Minibinder design against a Myxococcales thioredoxin family protein

The target is a thioredoxin family protein from a Myxococcales bacterium, possibly a single domain of it.

Target sequence: MRPREGETLSAMFDRMHGAAVAEDKRVLVMFSADWCEPCRHIDLELGNSHPASMIGDVRVLEIKEDDWVAAARMDEFNALRRRWEPVMGTYPLVVLLDAQGKRVDEMKEAAERLEAEGVAATLPVWLESSKKR

Starting binder: MKSKEELKKILRDLLIELKSSDRDKYDIFEDYKEEIADLYGLNEEQAESLRNSIIAMYDQGDLKQQVRNIAEKAERMRKHNEDVEKMKYLFSQ

A model of the two together, with the target as the first chain:
């Protein structure tokens, strides 16, 4: 994921979100870092264990901290992340968005909810159940 | 916890040493990275990522904002370490 010349991270994200919505895709935005071991496990689940045919209406937009450290643009990273994480939490931060870019669900909250309901907390179960939200 | 004020002091001391010392700046970066890693109990991957942020900070203009960004990052790493065992099993098959 790369910005165009002069494009901020927020502008790039809004452009990519709009493109996904135009294709009838929901957007799952993920904030991660190289030092985050659980982030690597979620990447594997999204790429290898749950191919697009199993969660096919979702576009994953991953924003990795390390790219923005290397680019010296961490203020932009923090500004985008704070749209959906106003209080400091931990990575992975995985947020399901509506067509207006509002947070409708978050992975850790979804896992707790599914477990409390006695339902398997997996990505396919979460993303299928969240179509009704 | 107690360590957020301690971290700010360490980062301020880093900036002072960078301005006043004849030492190789990368040796200074390494020493301060090790001090923060010891304070926060960071693993090797976290410590290396923090070192990269310190290097990027040195190459940027707004040092006060960059110190705040590094402090926030270190606090996020500590919070991550407190929660990591719970998170390892989230959404795993």
């Amino acid at each position: 994921m790369r910005p165009r010349e002069g494009e901020t991270l927020s502008a790039m994200f809004d452009r990519m979100h709009g493109a996904a919505v135009a294709e009838d895709k929901r957007v799952l935005v993920m904030f991660s870092a190289d030092w985050c071991e659980p982030c690597r496990h979620i990447d594997l689940e999204l790429g290898n264990s749950h191919p697009a045919s199993m969660i096919g209406d979702v576009r994953v937009l991953e924003i990795k901290e390390d790219d923005w450290v290397a680019a010296a643009r961490m203020d932009e990273f923090n500004a985008l992340r704070r749209r959906w994480e106003p209080v400091m939490g931990t990575y992975p931060l995985v947020v399901l968005l509506d067509a207006q870019g509002k947070r409708v669900d978050e992975m850790k909250e979804a896992a707790e909810r599914l477990e409390a309901e006695g339902v398997a907390a997996t990505l396919p179960v979460w993303l299928e159940s969240s179509k009704k939200r | 916890m107690k360590s957020k004020e301690e971290l700010k002091k360490i980062l301020r001391d880093l900036l002072i040493e960078l301005k006043s010392s004849d030492r190789d700046k990368y040796d200074i970066f390494e020493d301060y990275k090790e001090e923060i890693a010891d304070l926060y109990g960071l693993n090797e991957e976290q410590a290396e990522s923090l070192r990269n942020s310190i290097i990027a900070m040195y190459d940027q203009g707004d040092l006060k904002q960059q110190v705040r960004n590094i402090a926030e990052k270190a606090e996020r790493m500590r919070k991550h370490n407190e929660d990591v065992e719970k998170m390892k099993y989230l959404f795993s098959q």

All structures and binding outcomes here are computed predictions, and none has been measured.

The first round changes the binder's R to H at position 76, H to M at 80, K to Q at 88 and F to Y at 91. R76 pairs with target E85, H80 hydrogen-bonds to the target's Y91 backbone, K88 grazes target E37 and H41, and F91 lies in a largely hydrophobic target patch including M107, L123 and W126. Predicted binding is greatly reduced. The variant cannot be placed reliably, and no single mutation can be blamed.

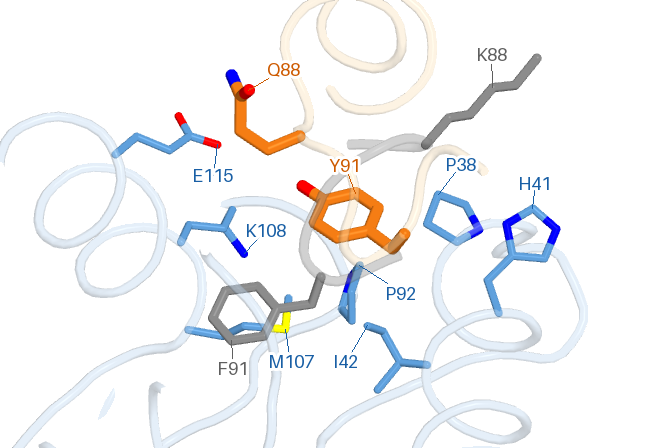
F to Y at 91 and K to Q at 88 near target H41 and M107, overlaid on the earlier pose, with old side chains gray, new ones orange and target residues blue. Only one of the repeated predictions is pictured each time, with dashes for its possible hydrogen bonds; the text counts only contacts that most of the models share.

Next comes M to W at position 77, where the methionine rests against target W35. The variant ranks far lower. Its placement is uncertain, perhaps because a rigid indole cannot fit where a flexible methionine does.

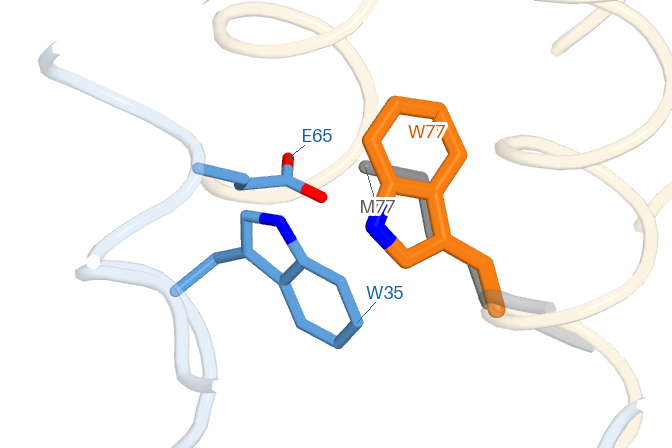
M to W at 77, with target W35 and E65.

V84, on the binder's fourth helix, has no consistent target contact. With V to R at position 84, predicted binding is improved, and this becomes the current lead. The arginine reaches target E37, and that salt bridge plausibly outweighs some packing lost elsewhere.

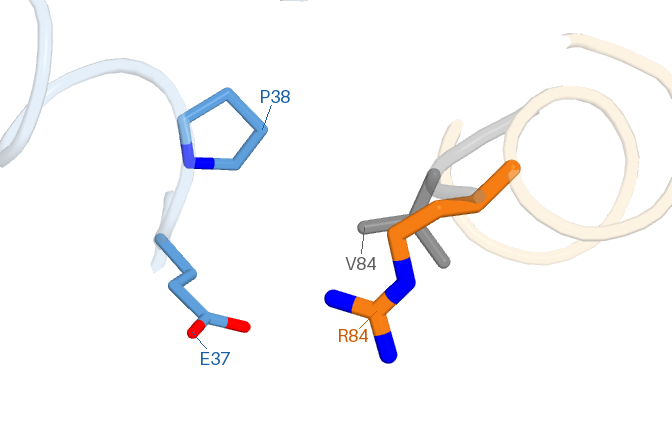
V to R at 84, with target E37 and P38.

In the binder's tail, L to N at position 90 accompanies F to L at 91. L90 covers target M107 and K108, while F91 touches target I42, M107, T122 and L123. A much weaker binder is expected. L91 still occupies the hydrophobic patch, but N90 only brushes M107. Less nonpolar burial could explain this, though either mutation may contribute.

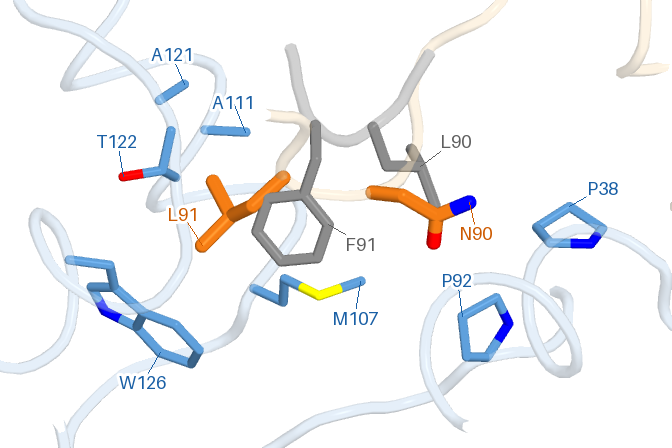
L to N at 90 and F to L at 91, with target M107, A111 and W126.

The following round tries S to R at position 49, a third-helix serine lying against target W35. It is far inferior by the score. The arginine keeps that contact and adds a salt bridge to target D34, so the contacts do not explain the drop.

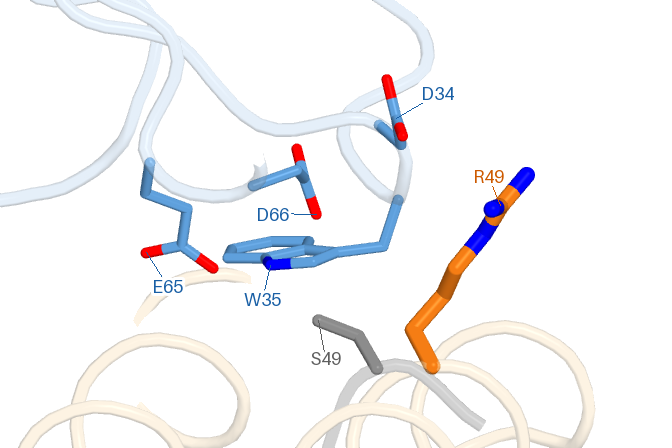
S to R at 49, with target D34 and W35.

Another round combines S to Y at position 49, A to G at 56, E to I at 75 and D to N at 83. The old residues touch target W35, V69 (lightly), M88 and T90, respectively. Predicted binding is sharply reduced. Y49 reaches target D34, but G56 loses contact, I75 scarcely meets M88, and the binder's N69 and E72 lose polar links. Crowding at 49 would fit both arginine and tyrosine, although glycine may also weaken the helix.

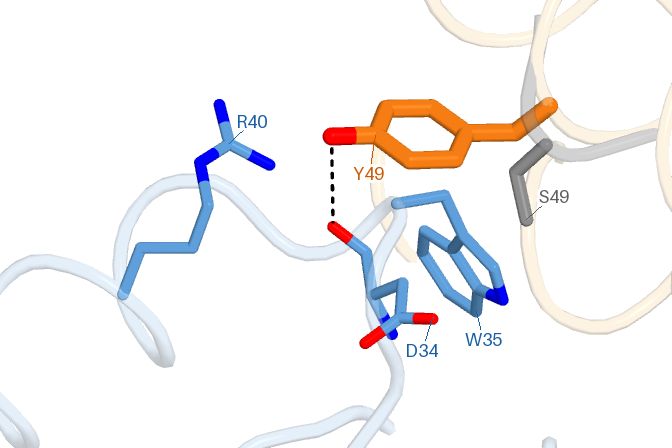
S to Y at 49, with target D34, W35 and R40 and the old binder overlaid on the new pose.

E to Y at position 45 is tested with Q to Y at 65, M to D at 77 and K to S at 79. E45 pairs with target R40 and, like M77, touches target W35. Q65 hydrogen-bonds to target D75, and K79 lies along the target's M88 to T90 loop. The design ranks much lower. No dependable complex emerges; losing the salt bridge and putting a charge beside W35 are both possible causes.

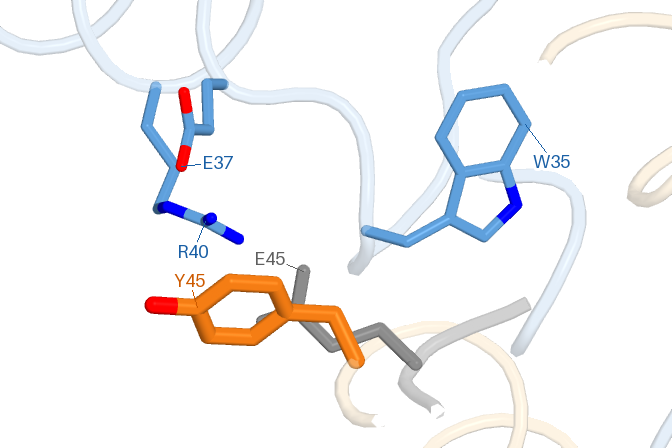
E to Y at 45, with target W35, E37 and R40.

L to I at position 14 is paired with A to V at 56. L14 has no regular target contact, and A56 just reaches target V69. The pair is expected to give a stronger binder and enters the current lead. V56 settles against target A72 while I14 stays off the interface, suggesting a packing gain, though neither is tested alone.

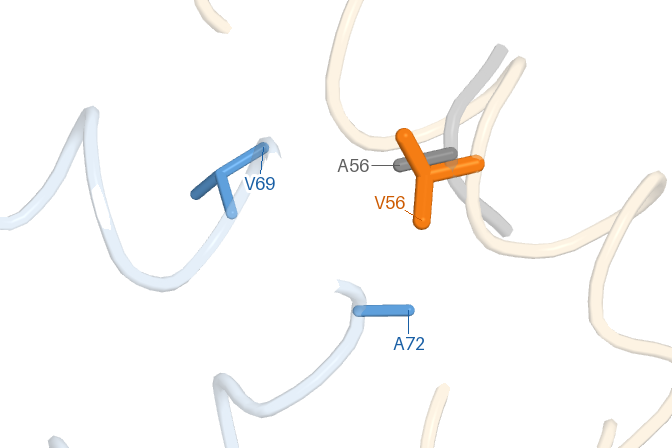
A to V at 56, with target V69 and A72.

The next mutation is R to N at position 76. The arginine lies against target W35, R81, M88 and Y91, pairs with E85 and hydrogen-bonds to the G89 backbone. Predicted binding is reduced. Asparagine retains W35 and Y91 and bonds to target T90, but seems too short, and lacks the charge, to replace the link to E85.

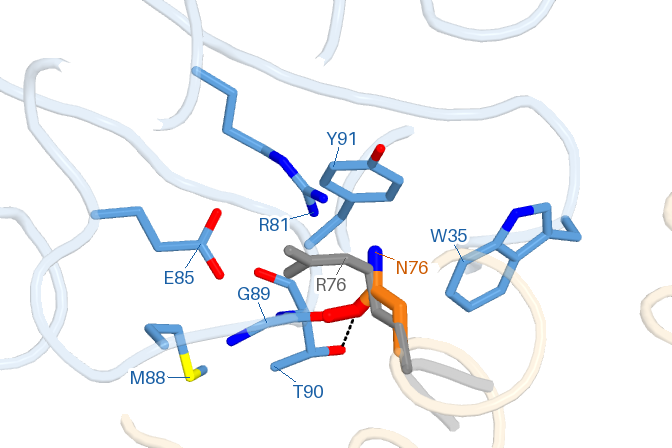
R to N at 76, with target W35, E85, T90 and Y91.

A broader change makes E to N at position 45, Q to N at 46, E to K at 75 and R to S at 76. E45, Q46 and R76 all border target W35, and E75 touches target M88. By the score, this is far inferior. The model finds no convincing arrangement, possibly because the salt bridges to target R40 and E85 are removed together.

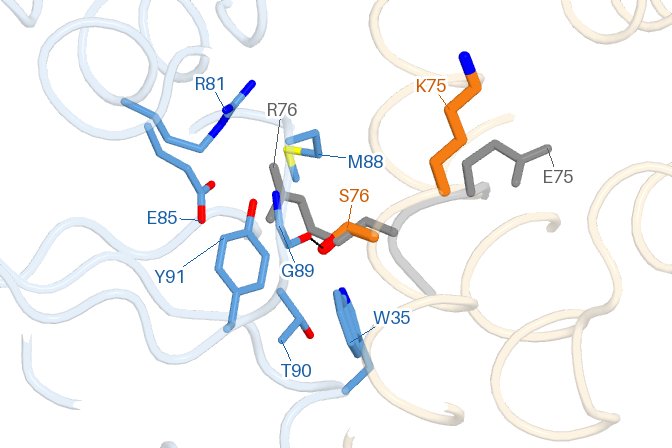
R to S at 76 and E to K at 75, with target W35, E85 and M88.

On its own, E to Q at position 75 neutralizes the residue resting on target M88. Predicted binding is essentially unchanged, and the current lead stays. Glutamine keeps the contact, suggesting that the negative charge matters little.

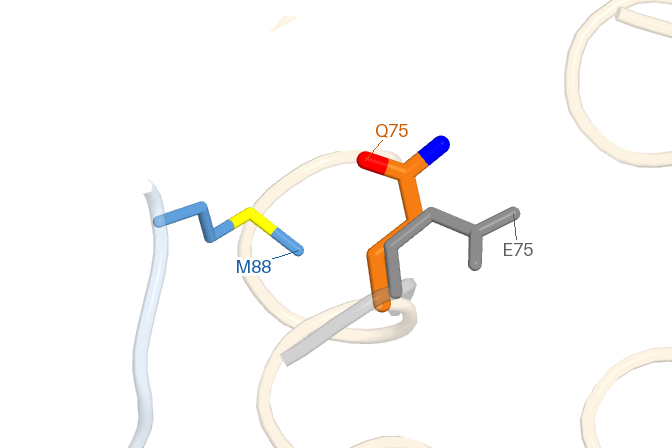
E to Q at 75, with target M88.

Binder E72 forms salt bridges with target R81 and R82 and touches M88. Changing E to A at position 72 gives a lower-ranking design. Alanine reaches none of them, and the binder's N69 loses its hydrogen bonds too. This basic patch appears to favor an acidic partner.

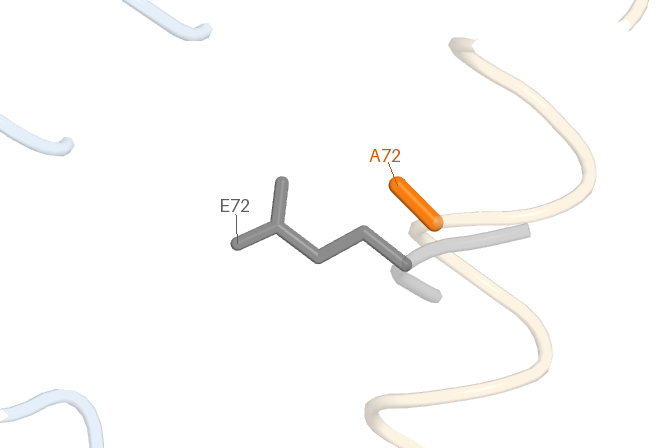
E to A at 72, with the old binder overlaid on the new pose and no target residue near enough to draw.

The next round makes S to M at position 53, Q to N at 65, M to L at 87 and K to N at 88. S53 and Q65 skim target V69 and D75, respectively, M87 touches target T90, and K88 pairs with target E115. Predicted binding is improved, and all four pass into the current lead. M53 now lies on target V69 and M74, and L87 on target K108, while N65 and N88 touch little or nothing. Added nonpolar packing is a likely reason, but the credit cannot be divided.

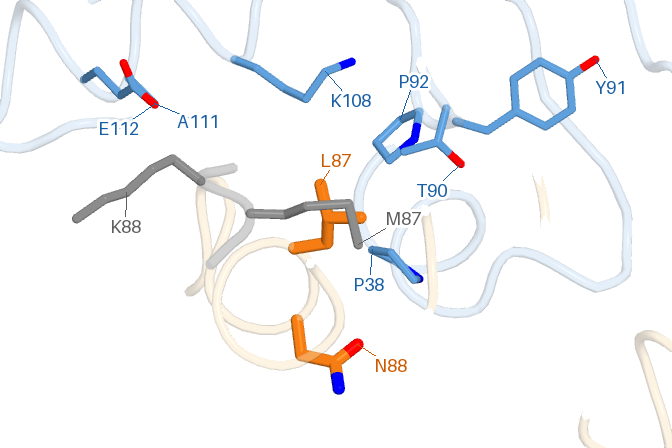
M to L at 87 and K to N at 88, with target P38, T90 and K108.

M to W at position 53 then enlarges the side chain on target V69 and M74. A weaker binder is predicted. Tryptophan keeps both partners, but the binder's S49 and M57 lose their packing, as though the ring pushes the helix away.

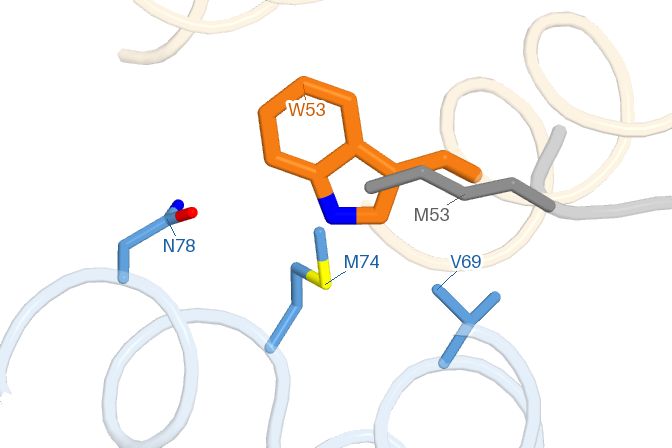
M to W at 53, with target V69, M74 and N78.

H to L at position 80 replaces a histidine that nestles against target W35, C36, P38 and T90 and hydrogen-bonds to the Y91 backbone. The variant ranks about level and is not adopted. Leucine keeps the packing, and its backbone bonds to T90, so the histidine's own hydrogen bond looks dispensable.

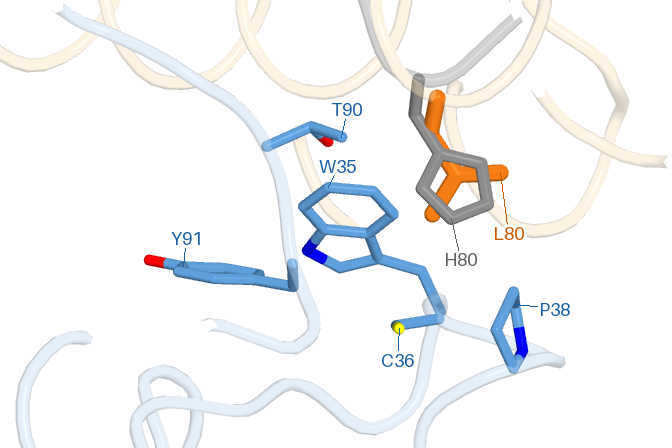
H to L at 80, with target W35, C36, P38 and Y91.

M to F at position 77 comes with F to Q at 91. M77 adjoins target W35, and F91 fills the patch around target M107, L123 and W126. Predicted binding is heavily reduced. With no trustworthy pose, the cause is uncertain: a ring at 77 may fit badly, and glutamine is a poor match for a nonpolar site.

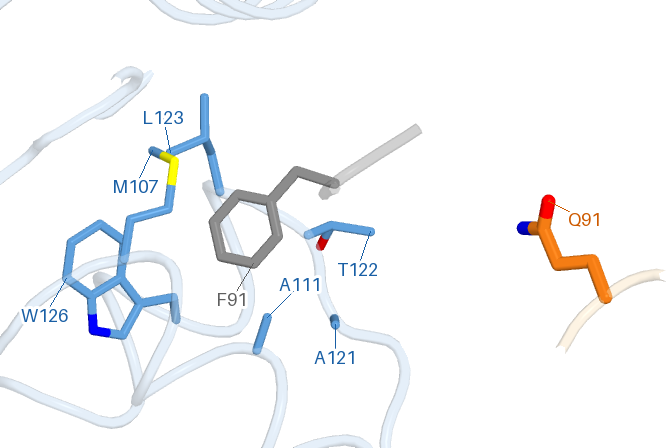
F to Q at 91, overlaid on the earlier pose, with target M107, L123 and W126.

L to R at position 90 and F to N at 91 make both tail residues polar. L90 sits on target P92, M107 and K108, with F91 in the adjacent patch. The result ranks far below the current lead. Neither new residue holds on to the target and the binder shifts, consistent with the loss of a hydrophobic anchor.

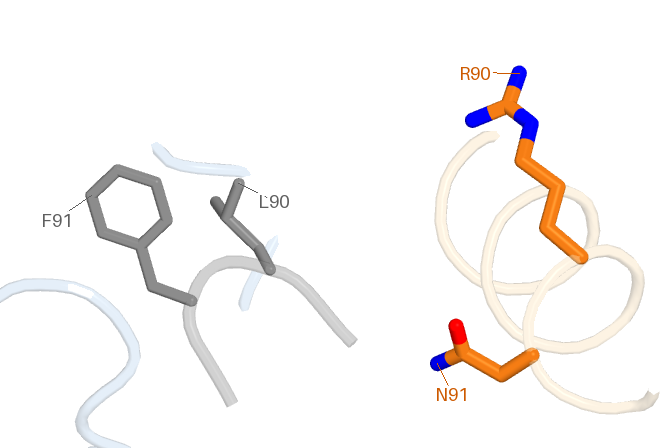
L to R at 90 and F to N at 91, with the old binder overlaid on the new pose and no target residue near enough to draw.

N to F at position 69 is combined with E to D at 72. N69 hydrogen-bonds to target D75 and N78, and E72 pairs with target R81 and R82. The expected binding is much weaker. F69 trades hydrogen bonds for packing on target M74 and D75, while D72 makes no salt bridge, probably because it is too short. Either loss could matter.

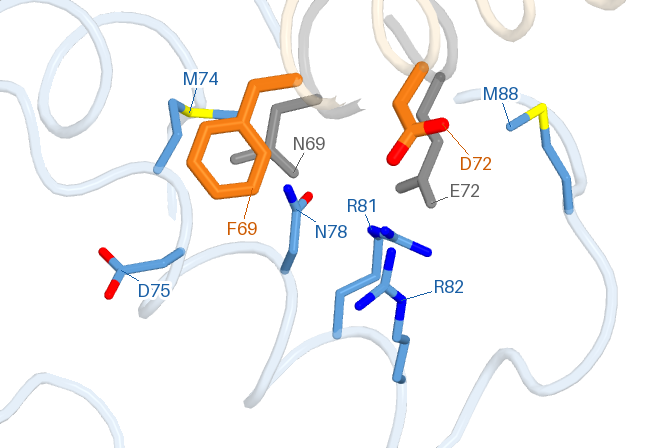
N to F at 69 and E to D at 72, with target D75, N78, R81 and R82.

The best design carries I14, M53, V56, N65, R84, L87 and N88. It ranks far above the start and has a confidently predicted interface, although R84's salt bridge to target E37 is no longer a steady feature.

Best design: MKSKEELKKILRDILIELKSSDRDKYDIFEDYKEEIADLYGLNEEQAESLRNMIIVMYDQGDLKNQVRNIAEKAERMRKHNEDREKLNYLFSQ

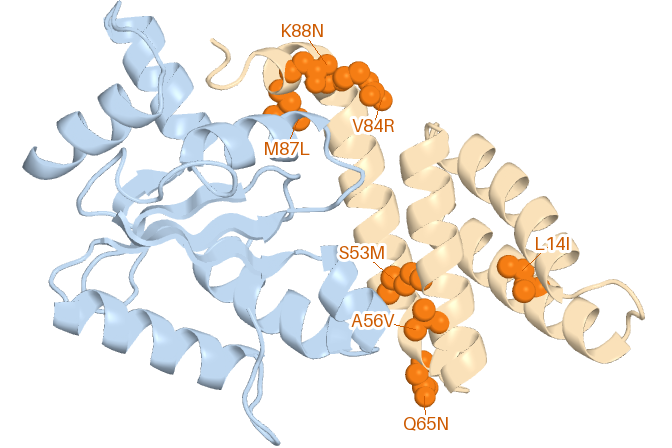
The whole final complex, with the target pale blue, the binder pale orange and side chains that differ from the start as orange spheres.

The predictions favor a binder that surrounds target W35 without crowding it: a small serine at 49, methionine at 77, and histidine or leucine at 80. They also favor long charged side chains, with binder R76 reaching target E85 and binder E72 reaching target R81 and R82. Arginine at 84 is preferred to valine, and binder 75 accepts glutamate or glutamine. Binder E45, facing target R40, and N69, facing target D75 and N78, seem worth keeping, though neither is changed alone.

Elsewhere the predicted preference is for nonpolar packing: medium-sized residues at binder 53 and 56 against target V69, A72 and M74, and binder L90 and F91 on the surface around target M107 and W126, all on evidence mostly from combined mutations. The models argue against large side chains at 49, aromatic rings at 77, tryptophan at 53, shortening 72 or 76, and polar replacements at 90 and 91.